A phenylalanine on a strand of the target, a flowering-plant caffeoyl-CoA O-methyltransferase, lay at the centre of the site, between two aspartates of the same strand.

Target sequence: MHYDFAFVDAEKKMCQEYYELLLQLVRVGGVIVIDNVLWHGKVVDPMVNDAKTISIRNFNKNLMEDKRVSISMVPIGDGMTICRKQ

Starting nanobody: DVQLVESGGGLVQPGGSLRLSCAASGRTSSTYAIGWFRQAPGKAREFVVAIIRSVILDDAVSLEGRFTISRDNAKNTVYLQINSLRPEDTAVYYCASARLALRFGGHHELFPDYWGQGTLVTVSS

The predicted pose of the binder on its target:
């Protein structure tokens, strides 16, 4: 059985591990929504380099390069990335 | 950590209405996905409705449009408006926060990591 939709909060340091599990659980053509990817604007500010911000920034970079999904980032609130499994 | 406190339960006559509140404190980002569950005497706890930011997740067939969820971000509070109350709505109502929600078919699964203590709603003549 595979899910057709997943929503996850990107706040935690373990976001990549959640993403890998969700990618296994969601069917091809299914959608994964990742919330809080802009983290109050901190991820795009090169002057902010705390560990949590760096973690989210790296996750977003890896996700943009991930060929297993197609992505859209919606700049509403603290950012939302919509991934469709290919 | 997130703490959730429900209020607004009480005794009400059939056909009446109640507004339940779920006040959240702690990490703000952990309160983006808030759901309501209820547990009637002798029954399993069941999902009622949830809100993720401003998007509402419900199992519309079982609610018949009588339950409305809303959010006031300034107060970190989620509300459940229950209208046209029936005796079968008698239950302890719990709010819960979740960092994961999944869908299979027309059903939503919320995976709560924090629960409130519950508020009792009794519908009786």
């Amino acid at each position: 059985m595979h899910y057709d939709f997943a929503f996850v909060d990107a706040e935690k340091k373990m976001c990549q591990e959640y993403y890998e599990l969700l990618l296994q659980l969601v069917r091809v053509g299914g959608v994964i929504v990742i919330d809080n990817v802009l983290w109050h604007g901190k991820v795009v500010d090169p002057m902010v380099n705390d560990a949590k911000t760096i973690s989210i920034r790296n996750f977003n970079k890896n996700l943009m390069e991930d060929k297993r999904v197609s992505i859209s980032m919606v700049p509403i609130g603290d950012g939302m990335t919509i991934c469709r499994k290919q | 950590d997130v703490q959730l406190v429900e209020s607004g339960g009480g005794l009400v006559q059939p056909g009446g209405s109640l507004r339940l509140s779920c006040a959240a404190s702690g990490r703000t980002s952990s309160t983006y996905a808030i759901g309501w569950f209820r547990q009637a005497p002798g029954k399993a706890r069941e999902f009622v409705v949830a809100i993720i930011r401003s998007v509402i997740l419900d199992d519309a067939v079982s609610l018949e449009g009588r339950f409305t969820i809303s959010r006031d971000n300034a107060k970190n509070t989620v509300y459940l408006q229950i209208n046209s109350l029936r005796p079968e709505d008698t239950a302890v109502y719990y709010c819960a926060s979740a960092r994961l929600a999944l869908r299979f078919g027309g059903h939503h699964e919320l995976f709560p990591d924090y629960w409130g203590q519950g508020t009792l709603v009794t519908v009786s003549s």

Residues were numbered sequentially, not by an antibody scheme. The binder's CDR3 paired backbone to backbone with that phenylalanine, target F7, and with target D4, F5 and D9. All structures and outcomes were computed, and none was measured in the laboratory. Each variant was built on and compared with the best design so far, the reference.

The first variant combined S to D at position 30, L to I at position 102 and E to R at position 109, and was predicted to bind more weakly. Binder L102 had rested against target Y3 and A6, and binder E109 had hydrogen-bonded to Y3. The variant could not be placed reliably, leaving the cause open.

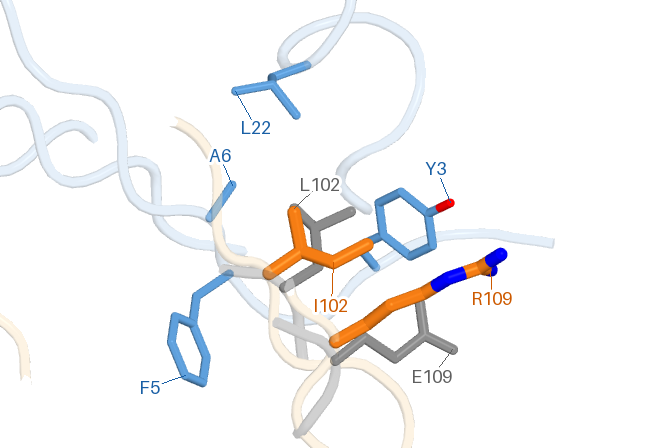
Binder L102 to I and E109 to R (old side chains gray, new orange) near target Y3, F5, A6 and L22 (blue). These views use one predicted model apiece and draw its polar contacts as dashes; the discussion ignores those that don't recur across predictions.

F to Y at position 104 gave a predicted gain and became the reference. This CDR3 ring stayed against target H2 and Y3 but left M1, while binder Y32 gained a hydrogen bond to target E11. The new hydroxyl had no evident partner, so the benefit may have been indirect.

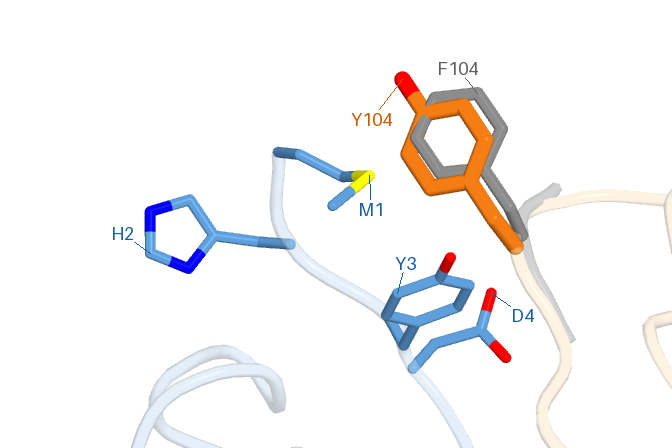
Binder F104 to Y beside target M1, H2 and Y3.

L to Y at position 100 was expected to reduce affinity. Tyrosine kept leucine's contacts with target V8, Y18 and L22 but not K12, and binder R99 lost its backbone bond to target D9. The larger ring perhaps displaced the neighbouring backbone.

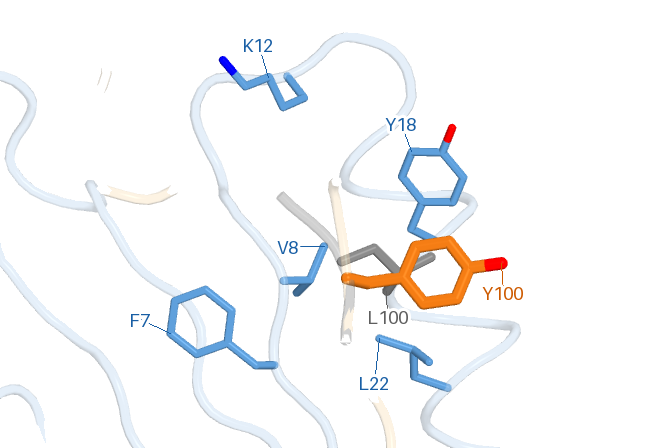
Binder L100 to Y among target V8, K12, Y18 and L22.

Y to R at position 32 with L to V at position 102 was predicted to bind more tightly, and both were kept. In CDR1, residue 32 traded its hydrogen bond to target E11 for one to N36 and a salt bridge with D35, suiting this acidic patch. Valine retained target Y3 and A6 but not L22. Neither mutation could be credited alone.

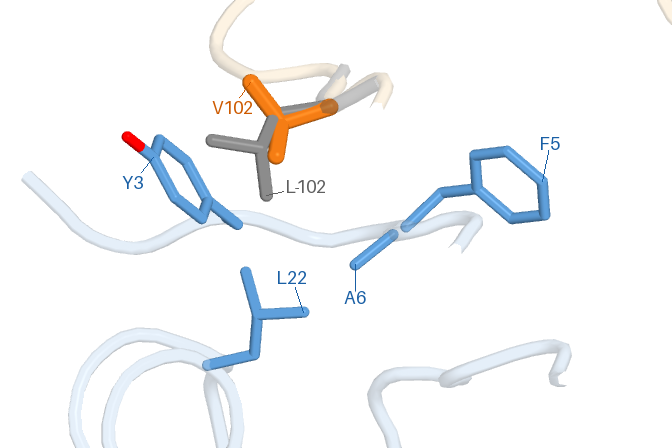
Binder L102 to V near target Y3, A6 and L22.

I to T at position 34 produced a large predicted loss. Neither residue steadily touched the target, but binder S29 and S30 lost hydrogen bonds to target N36 and E11. This position usually faces the nanobody core, where a polar group might unsettle CDR1.

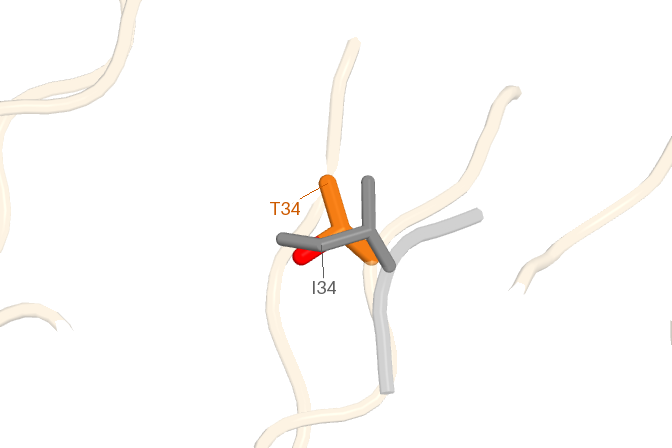
Binder I34 to T, with no target residue close enough to draw.

S to G at position 29, V to L at position 102 and Y to L at position 104 were together expected to reduce affinity. Both leucines preserved their predecessors' contacts. However, binder residue 29 lost its backbone hydrogen bond to target N36, and binder R32 switched from target D35 to E11, possibly reflecting a looser CDR1.

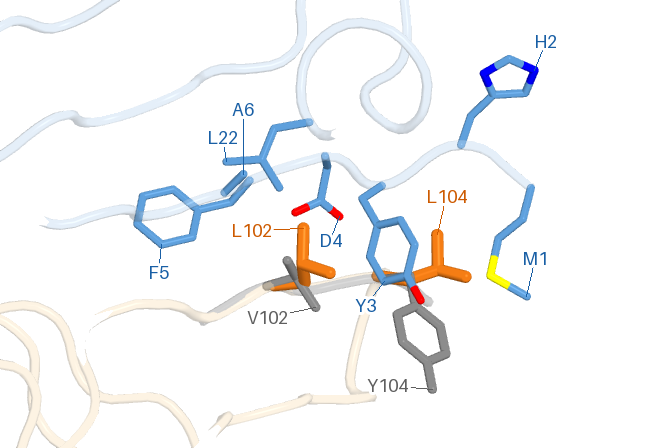
Binder V102 to L and Y104 to L near target M1, Y3 and A6.

A variant with R to Y at position 27, A to K at position 98 and A to H at position 101 was predicted to bind far more weakly. No dependable complex emerged. Tyrosine could not replace the salt bridge from binder R27 to target E11, and both alanines had lain by target F7, where polar groups may have fitted poorly.

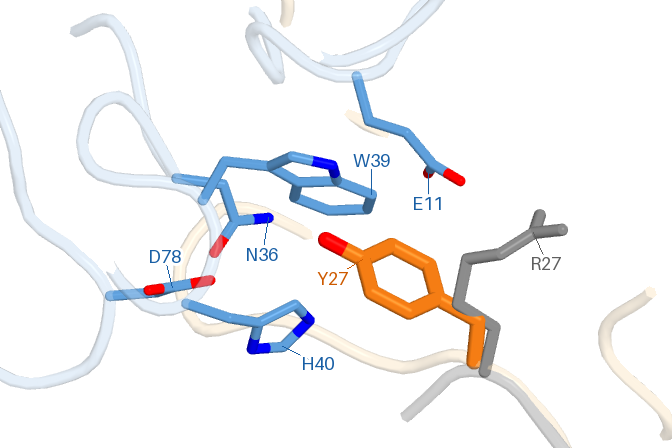
Binder R27 to Y, overlaid on the earlier pose, near target E11, N36 and W39.

S to H at position 30, V to M at position 102 and D to Q at position 113 left predicted affinity about unchanged and were not kept. Histidine preserved the hydrogen bond to target E11, methionine additionally reached target L22, and glutamine gave up a salt bridge with target K12. These effects may have cancelled.

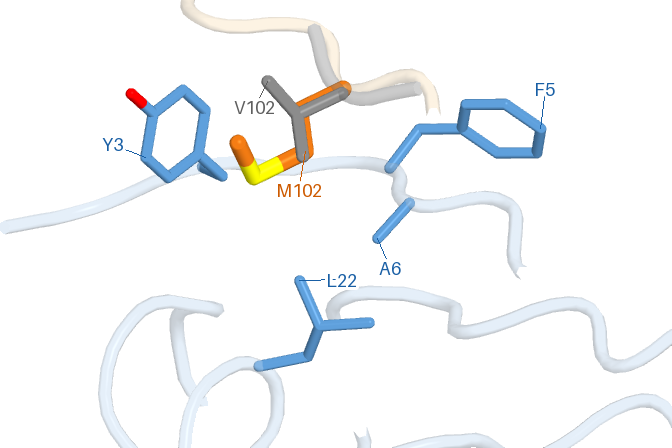
Binder V102 to M near target Y3, A6 and L22.

R to K at position 53, in CDR2, made little predicted difference, so arginine stayed. Lysine lost the salt bridge with target D35 and the bond to the target I76 backbone, and only grazed target M80. New packing of binder V55 and I56 against target I76 and I82 possibly compensated.

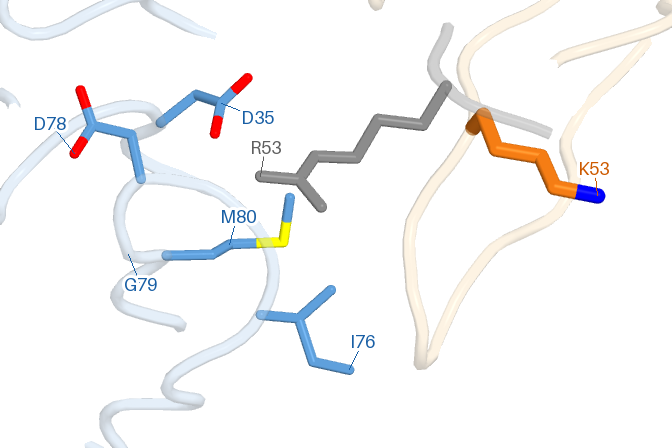
Binder R53 to K near target D35, I76 and M80.

D to E at position 58, A to Y at position 101 and H to W at position 108 were expected to enhance affinity and entered the reference. Binder Y101 kept the backbone bond to target F7 and added packing against F5 and F7, while binder W108 reached target F5, which histidine had not. Residue 58 remained without steady contact. Covering the phenylalanines plausibly helped, although no mutation was isolated.

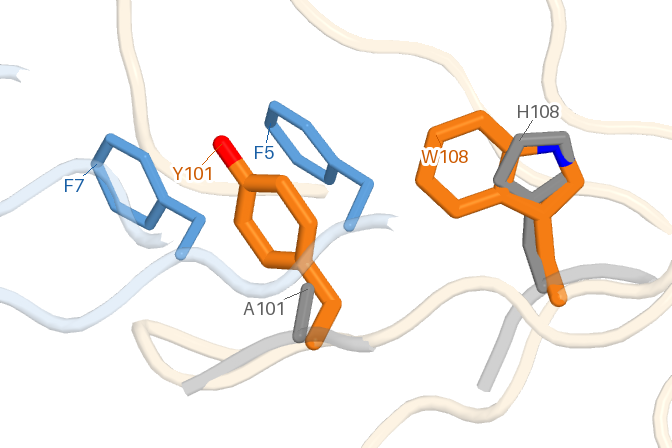
Binder A101 to Y and H108 to W beside target F5 and F7.

R to S at position 103 caused a large predicted loss, with no credible binding arrangement. Arginine had formed backbone bonds with target D4 and F5 and a salt bridge with D4. Since serine can offer the same backbone bonds, the long, charged side chain probably mattered.

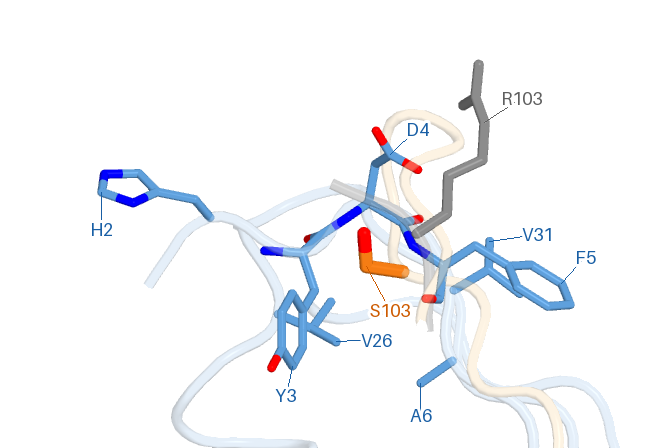
Binder R103 to S, overlaid on the earlier pose, near target D4 and F5.

With R to Y at position 99 and V to T at position 102, the binder was predicted to bind much more weakly, and its placement became uncertain. The pair removed a charge that had paired with target E11 and put a hydroxyl where valine had met target Y3 and A6. Either could have been responsible.

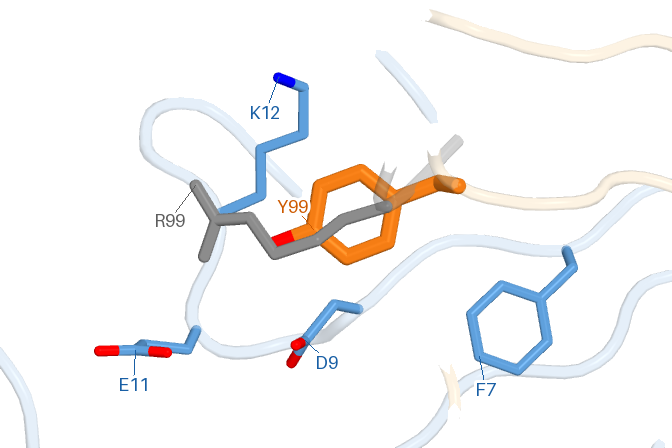
Binder R99 to Y, overlaid on the earlier pose, near target D9, E11 and K12.

Y to S at position 104 was expected to reduce affinity sharply. The ring had lain against target H2 and Y3, and the variant had no reliable pose. Serine was probably too small and polar to cover that surface.

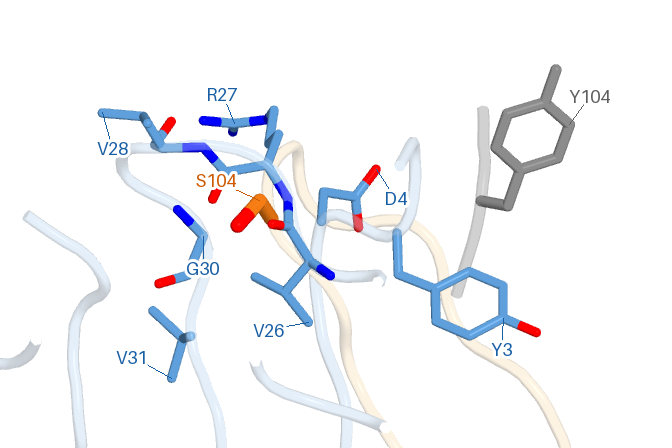
Binder Y104 to S, overlaid on the earlier pose, near target Y3 and D4.

T to P at position 31 with L to I at position 100 gave a predicted loss. Proline lacked threonine's packing against target F7 and D35 and its hydrogen bond to D35. Isoleucine, branched differently from leucine, no longer reached target L22. Their effects could not be separated.

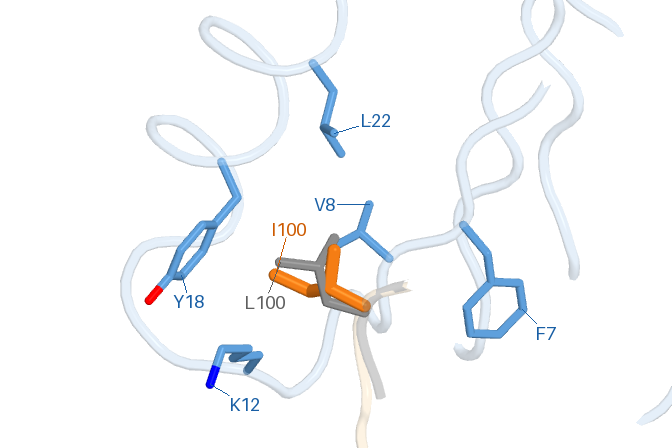
Binder L100 to I among target V8, K12, Y18 and L22.

The variant with V to G at position 55 was predicted to bind more tightly and became the reference. Neither residue made steady target contact. Binder R32 and D113 gained salt bridges with target D9 and K12, while binder T31 lost its contacts. Glycine may have relaxed CDR2, but the contacts did not clearly explain the result.

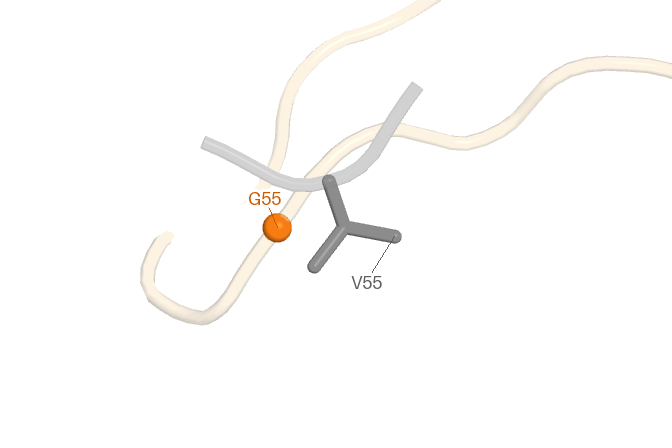
Binder V55 to G, with no target residue close enough to draw.

R to D at position 99 with E to Y at position 109 brought a large predicted loss. Aspartate replaced a like-charge approach to target K12 with a salt bridge, but the bridges from binder R32 and D113 disappeared. Residue 109 lost only a marginal contact with target Y3. An acid may have been ill suited beside target D9 and E11.

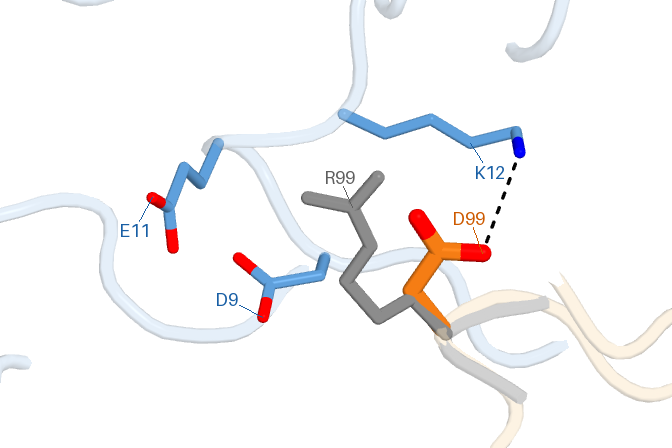
Binder R99 to D near target D9, E11 and K12.

R to L at position 53, V to P at position 102 and Y to R at position 104 were expected to reduce affinity greatly, and no trustworthy pose was found. They removed a charge paired with target D35, risked distorting the paired CDR3 backbone, and replaced the ring covering target M1, H2 and Y3.

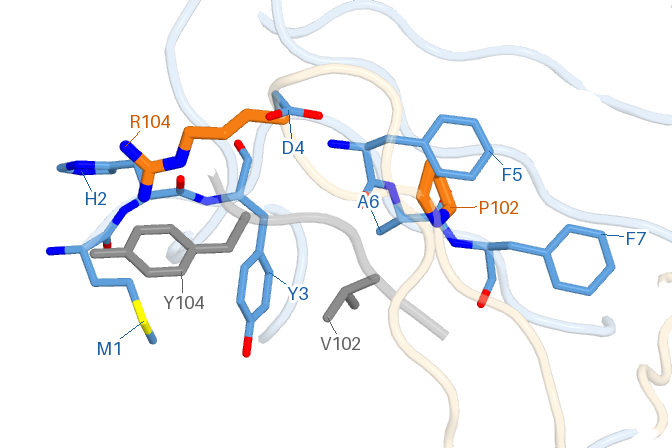
Binder V102 to P and Y104 to R, overlaid on the earlier pose, along target M1 to F7.

The best design overall carried R32, G55, E58, Y101, V102, Y104 and W108. It was predicted to bind far more tightly than the starting nanobody, through a confidently modelled interface.

Its sequence: DVQLVESGGGLVQPGGSLRLSCAASGRTSSTRAIGWFRQAPGKAREFVVAIIRSGILEDAVSLEGRFTISRDNAKNTVYLQINSLRPEDTAVYYCASARLYVRYGGHWELFPDYWGQGTLVTVSS

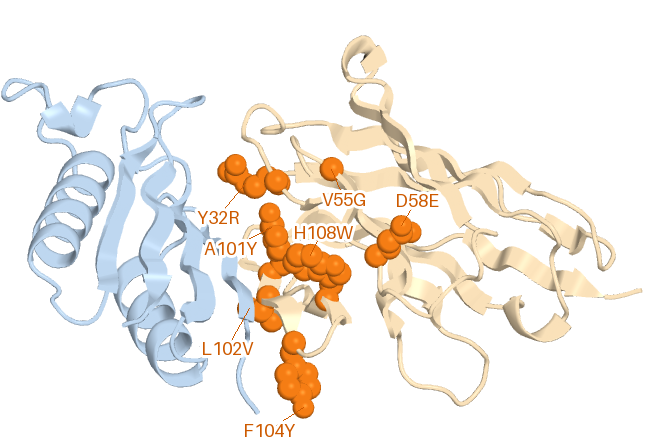
The final complex, with the target pale blue, the binder pale orange and side chains that differ from the start as orange spheres.

The predictions favored a CDR3 whose positions 99, 101 and 103 paired with the target backbone from D4 to D9. The preferred binder side chains were leucine at 100 against target V8, Y18 and L22, a nonpolar residue at 102, arginine at 103 for target D4, and tyrosine at 104 over the target's N-terminus. Aromatics at 101 and 108, tested only jointly, covered target F5 and F7. Binder arginines at 27, 32, 53 and 99 faced the acidic patch of target D9, E11 and D35, with lysine tolerated at 53, and binder D113 met target K12. The predictions disfavored serine at 103 or 104, tyrosine at 100 and threonine at 34 and, less certainly because mutations were combined, replacing R99 or placing proline in the paired segment.